# Minibinder contacts on an N-acetyltransferase domain-containing protein

This site asks a binder to cover nonpolar side chains while accommodating the charged ones beside them. The target, an N-acetyltransferase domain-containing protein from Pseudomonadota, presents a helical face and an adjoining loop, both mixing greasy and charged residues. All structures and binding effects here are computed and would need confirming by experiment.

Target sequence: MPTELQFVWSGLDGLAPRDLYAMLKLRVDTFVVEQNCPYPELDGKDQDALHLRVLEDGELAAYLRVLPPVDDGPAQIGRVIVAPSHRGRKVGEKIMHEAIAHCRAHFPDRDIALSAQSHLKAFYGAFGFAPVSEEYVEDGIPHIDMRLAA

Starting minibinder, 93 residues: SFERIARIIKDLLERAEDPQEAADAAFVDAQLYFRRIYHAADEGDDEGVREALDRAAALSLEIVRLGERSEADVEILRELLEQGIRVVEELEQ

Co-folded model of the target and the binder:
Amino acid sequence: MPTELQFVWSGLDGLAPRDLYAMLKLRVDTFVVEQNCPYPELDGKDQDALHLRVLEDGELAAYLRVLPPVDDGPAQIGRVIVAPSHRGRKVGEKIMHEAIAHCRAHFPDRDIALSAQSHLKAFYGAFGFAPVSEEYVEDGIPHIDMRLAA
Amino acid sequence: SFERIARIIKDLLERAEDPQEAADAAFVDAQLYFRRIYHAADEGDDEGVREALDRAAALSLEIVRLGERSEADVEILRELLEQGIRVVEELEQ
């Protein structure tokens, strides 16, 4: 029987030390270790971000980061992760729906942007994101910028 | 915010009670200092670059000593250290 998922939004200062560590560990284990990308993952943007954690029985099941709009720019979703233990259960779809709803409620006239690994283009396309750039390589992985119109 | 995050992770590392927990926290902590190398270099803070590299190296050696991370993880640390060393070498030209 599936346990109810809890969606928790916070700023960096609102994360208790153990929760901050769990969040950062999940990001490092995914983007540095699993993807074998030996580049620094912590890019200095977390202090101004909104962090979405998906919890199941207190365990971190999924995560993403939202950078609020700057000037006339879009809100930006990044660092989308489903923990290995929770893959194949549509948690990625659920966290994306929650993030989009949150952005529309808090930034109602702003597009939502993301930089997708190219192989995930169809996944983000299912939520209405459309490509807005040529394909490019970042950290050895093909990427494409995508946007969901307000 | 680097200093706050670094302090929090350092405190958790110091309180770790088993080798796996210690190694995992050290791995995350090392990522902070690898990032700090580039940030300090961008600001022209030569001393900060060397300090961050020294700290990242010390954490990497502790991770190896603890023996709880895979050879692939240790290889990632080695590659990051080589990148940091190149940053220091460029400062000394």

Each round mutates the reference, the best design so far, and is compared with it. Mutations are always in the binder, and target residues are marked as such.

## Around target V28 and Y21

Round 1 tests Q31F+L80W. Binder Q31 rests on target V28, and binder L80 on target P38, Y39 and P40. The pair is predicted to be a strongly affinity-reducing change. No reliable bound arrangement emerges. The aromatic rings may crowd the interface, though neither can be blamed alone.

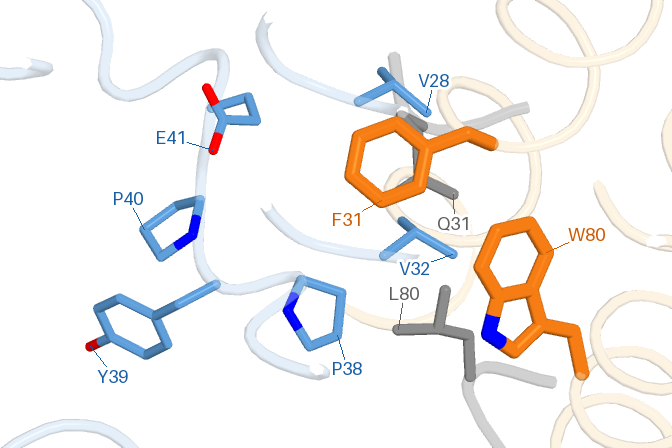
Q31F+L80W near target V28, P38, Y39 and P40, with old side chains gray, new ones orange and target residues blue. These views use one predicted model apiece and draw its polar contacts as dashes; the description keeps to bonds found in a majority of the models.

Round 2 tests F27V+D73V. Binder F27 covers target V28 and V33, while binder D73 grazes the latter. The variant is dropped, as it is predicted to bind far worse. Its position on the target is uncertain, but a valine may be too short to replace the ring.

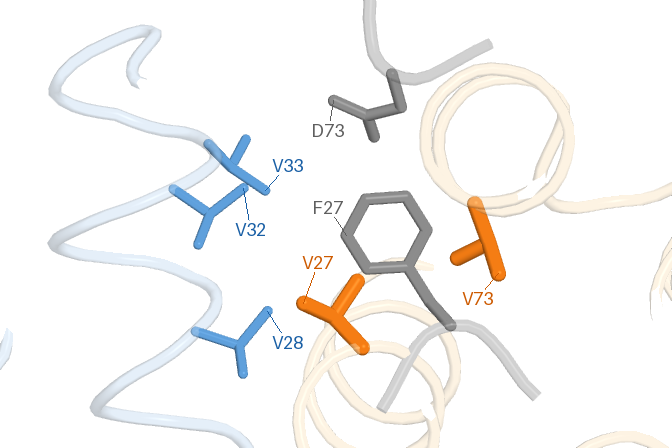
F27V+D73V laid onto the reference pose, beside target V28, V32 and V33.

In round 3, R4E+V28L changes an arginine salt-bridged to target D13 and a valine lying against target Y21 and K25. The variant is expected to bind much more weakly than the reference. It has no dependable placement, so charge repulsion and crowding by leucine both remain conjectures.

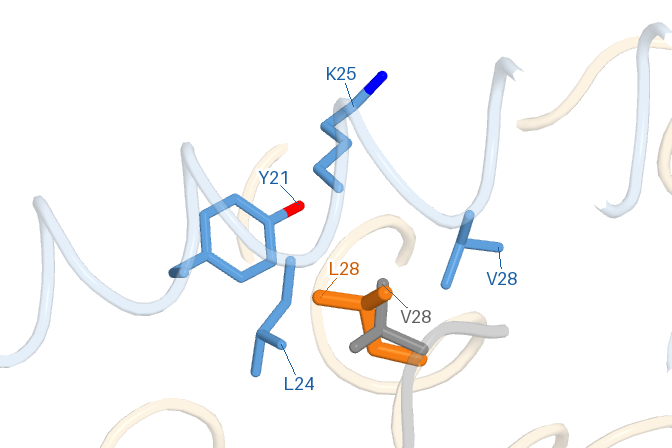
Binder V28L among target Y21, L24, K25 and V28.

Round 4 tests R15E+A25I. Binder R15 has no lasting target contact, while binder A25 touches target Y21 and hydrogen-bonds to it through the backbone. The predicted effect on binding is highly favorable, and both mutations enter the reference. Binder I25 keeps both interactions, and binder E15 finds no steady partner. Isoleucine plausibly buries more of the tyrosine ring, although the charge reversal may also contribute.

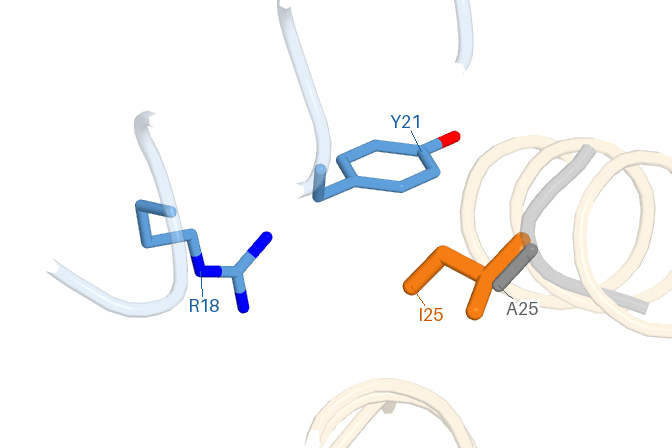
A25I beside target R18 and Y21.

Round 5 tests L12F+Q31W. Binder L12 sits against target P17, R18 and Y21, and binder Q31 against target V28. Modelled binding goes down sharply. No trustworthy complex results. As in round 1, a ring at position 31 may be too bulky, but it again comes with another enlargement.

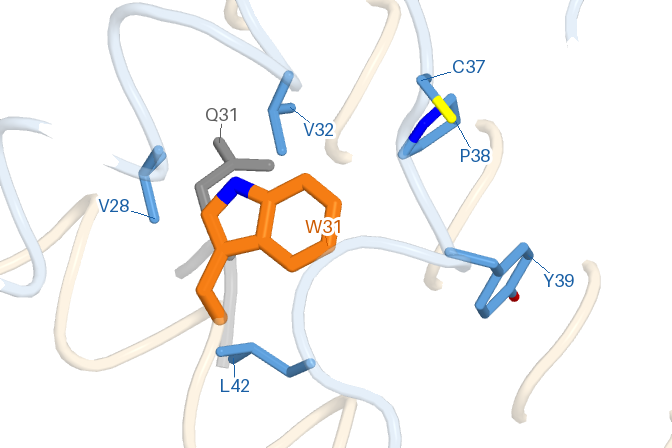
Q31W near target V28, V32, Y39 and L42.

## The target loop at P40 to G44 and its neighbours

Round 6 tests E21I+R35M. Binder E21 forms a salt bridge with target R18, and binder R35 lies along target Y39 and P40. Per the model, binding moves downward from the reference. The methionine contacts target P40 and L42, while the isoleucine has no stable partner. The missing salt bridge is a likely cost.

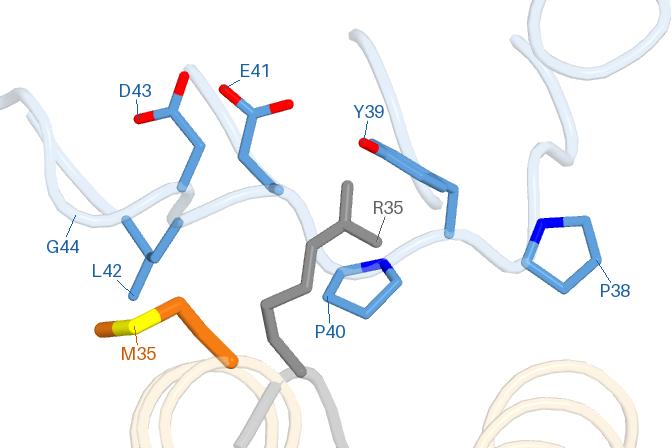
R35M by the target loop, including Y39, P40 and L42.

Round 7 tests I5T+H39E. Binder I5 touches target L20, and binder H39 touches target D43. This is computed to be a strongly affinity-reducing change. The threonine still meets target L20, the glutamate only brushes target D43 and G44, and binder V28 gains target L24. A hydroxyl in a greasy patch or an acid beside an aspartate could each explain the loss.

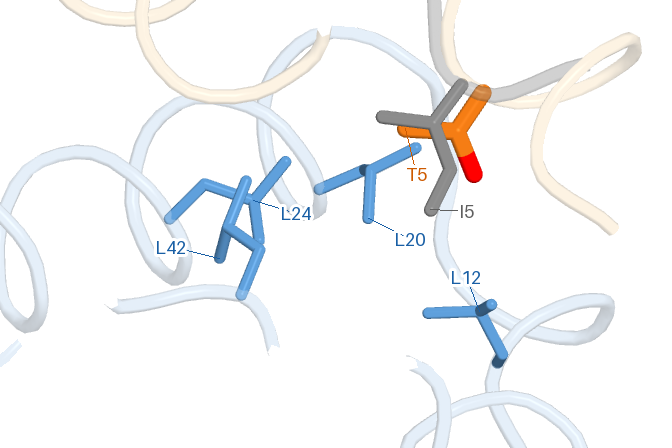
I5T among target L12, L20, L24 and L42.

In round 8, R35G removes the side chain lying along target Y39 and P40. The variant is a keeper, predicted to bind better, and becomes the reference. Glycine makes only faint contact with target P40 and L42, so new contacts do not explain the gain. Perhaps the long, charged arginine is costly to confine here.

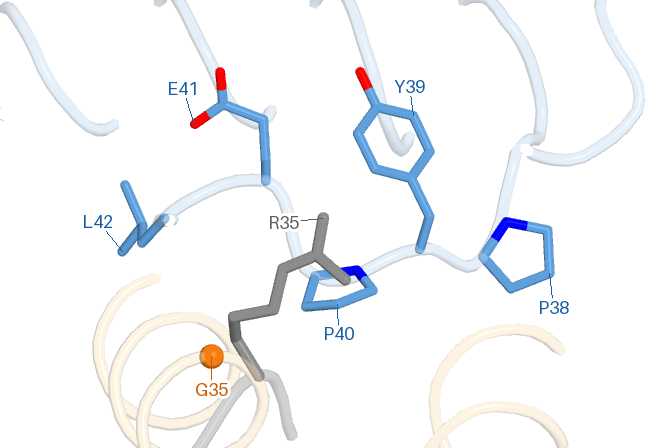
R35G opposite target Y39, P40 and L42.

## The target's helical face

Round 9 tests V28L+Q83E. Binder V28 nestles against target Y21, L24 and K25, and binder Q83 hydrogen-bonds to the backbone of target P38. Weaker binding than the reference is expected. The leucine meets target Y21, L24 and V28, while the glutamate disengages. Binder I5 also loses target L20, and binder I25 its hydrogen bond. Leucine may shift the helix, and glutamate cannot donate a hydrogen bond to a backbone carbonyl.

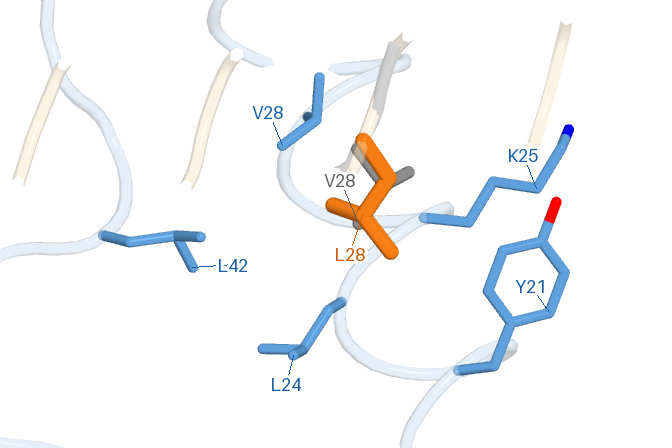
Binder V28L with target Y21, L24, K25 and V28.

In round 10, Q31V replaces the glutamine resting on target V28. The computed effect on binding is neutral, so the reference stands. Valine reaches target V28 and V32. Binder S1 gains target Q47, and binder F2 and I5 gain target L42, but binder I5 leaves target L20 and binder I76 leaves target V32 and P38. These shifts may cancel.

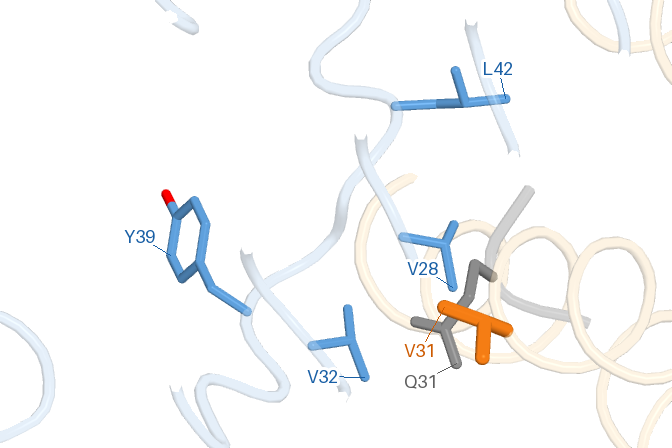
Q31V beside target V28 and V32.

In round 11, I25M alters the residue that touches and hydrogen-bonds to target Y21. Predicted binding stays put, as does the reference. Methionine preserves both interactions, and binder L12 picks up target P17. Either sizeable nonpolar side chain seems able to cover the tyrosine.

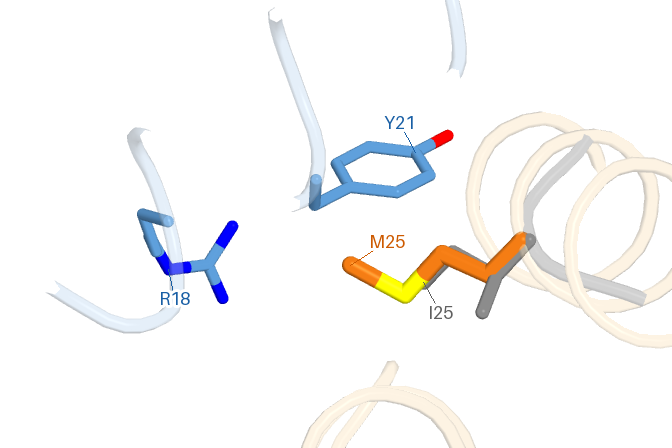
I25M next to target R18 and Y21.

Round 12 tests F27L+F34L. Binder F27 covers target V28 and V33, while binder F34 skims target P40. Per the model, binding moves steeply downward. Binder L27 hardly reaches the two valines, although binder L34 settles on target Y39 and P40 and binder Q31 gains target V32. Binder I5 loses target L20, and binder I76 loses target V32 and P38. Together with round 2, this suggests that position 27 needs its ring, though neither round isolates it.

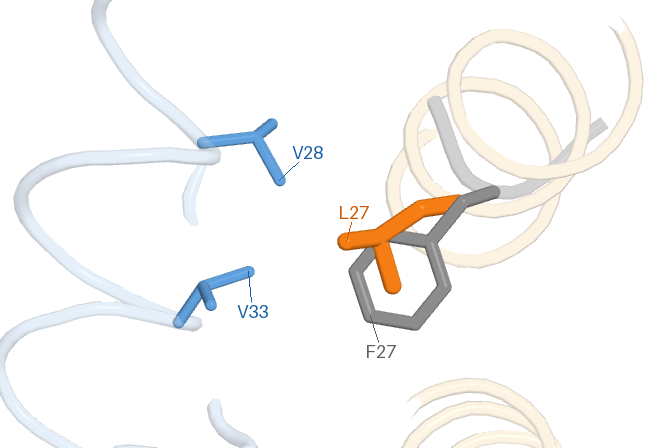
F27L facing target V28 and V33.

## The binder's N-terminus and first two helices

Round 13 tests I8V+I9V. Binder I8 contacts target P17 and L20, and binder I9 contacts target Y21. The pair is predicted to be an affinity-enhancing change and joins the reference. Binder V8 keeps its partners, while binder V9 has no persistent contact. Binder F2 gains target L42, D43 and G44, and binder R4 loses its salt bridge. Smaller side chains may let the first helix reseat, bringing the N-terminus onto the target loop.

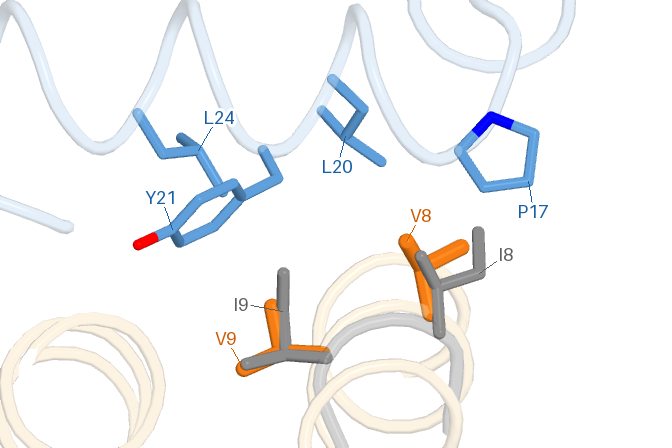
I8V+I9V near target P17, L20, Y21 and L24.

In round 14, D24L replaces an aspartate lying against target K25. The variant is dropped, with far worse predicted binding. Leucine only grazes target Y21 and K25, and binder I25 loses its backbone hydrogen bond. An acid probably suits the neighbouring lysine better, even without a defined salt bridge.

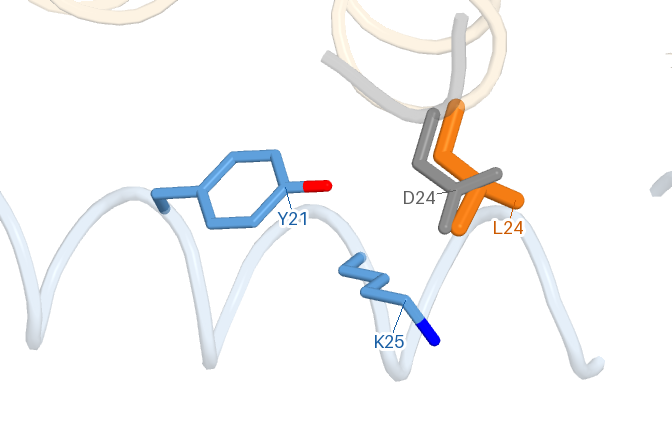
D24L beside target Y21 and K25.

In round 15, F2A trims the ring that rests on target L42, D43 and G44. The variant is expected to bind more weakly than the reference. Alanine merely brushes target Q47. Binder R4 also loses target D13 and L20, and binder I5 loses target L24, suggesting that the ring helps seat the first helix.

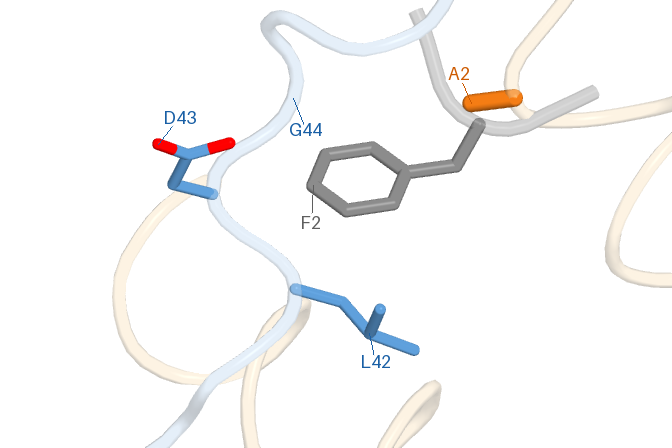
F2A by target L42, D43 and G44.

In round 16, Q31E puts a charge on the side chain touching target V28. The modelled effect on binding is neutral, and the reference is unchanged. Glutamate keeps that contact, adds target V32 and hydrogen-bonds to the backbone of target E41. The cost of partly burying a charge may offset these additions.

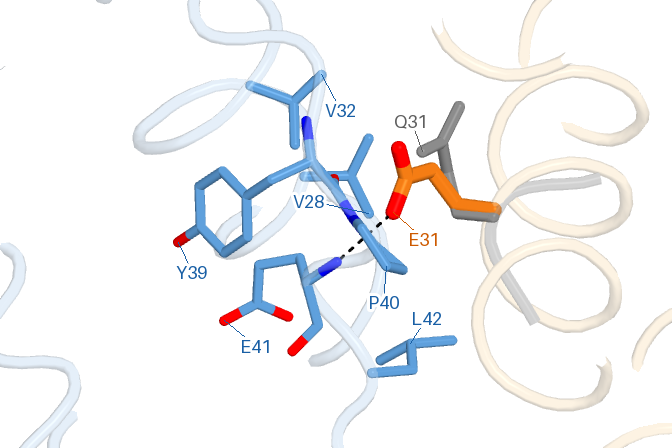
Q31E near target V28, V32 and E41.

Round 17 tests E21A+I25V. Binder E21 pairs with target R18, and binder I25 covers and hydrogen-bonds to target Y21. Predicted binding goes down by a wide margin. Alanine has no steady contact, and valine touches the tyrosine without the hydrogen bond. Binder F2 also leaves the target loop. Binder E15 takes over the salt bridge to target R18, apparently without making up for these losses.

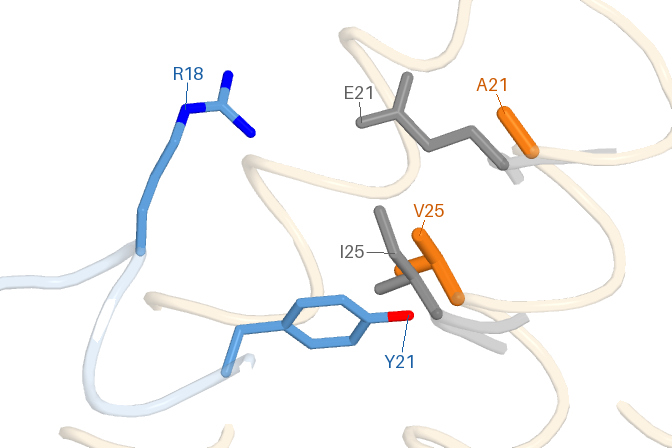
E21A+I25V beside target R18 and Y21.

## The whole interface

The best design is the round 13 reference, which carries I8V+I9V+R15E+A25I+R35G. It is predicted to bind far better than the start, and its interface is modelled with confidence.

Final sequence: SFERIARVVKDLLEEAEDPQEAADIAFVDAQLYFGRIYHAADEGDDEGVREALDRAAALSLEIVRLGERSEADVEILRELLEQGIRVVEELEQ

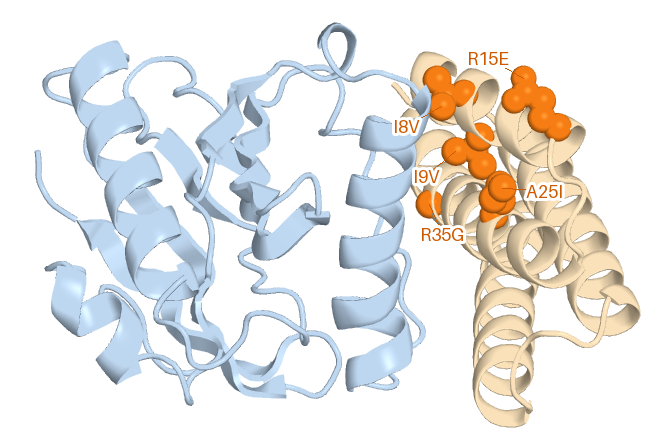
The final complex, with the target pale blue, the binder pale orange and side chains that differ from the start as orange spheres.

The predictions favor close nonpolar cover of the target's helical face: isoleucine or methionine at binder position 25 over target Y21, a compact valine at 28, and phenylalanine at 27 across target V28 and V33. On the binder's first helix they favor a nonpolar I5 and valines at 8 and 9. The target loop is held by binder F2, Y38, I76, E79 and L80, with binder Q83 hydrogen-bonding to its backbone, while position 35 does better as glycine than as arginine. Acids at binder positions 21 and 24 suit target R18 and K25. Binder position 31 accepts glutamine, valine or glutamate about equally.

Single mutations argue against removing the ring at binder position 2 or placing leucine at 24. Paired mutations argue, less certainly, against aromatic bulk at 12, 31 and 80, leucine at 28, smaller side chains at 25 and 27, threonine at 5, losing the acid at 21, and adding acids at 4, 39 or 83.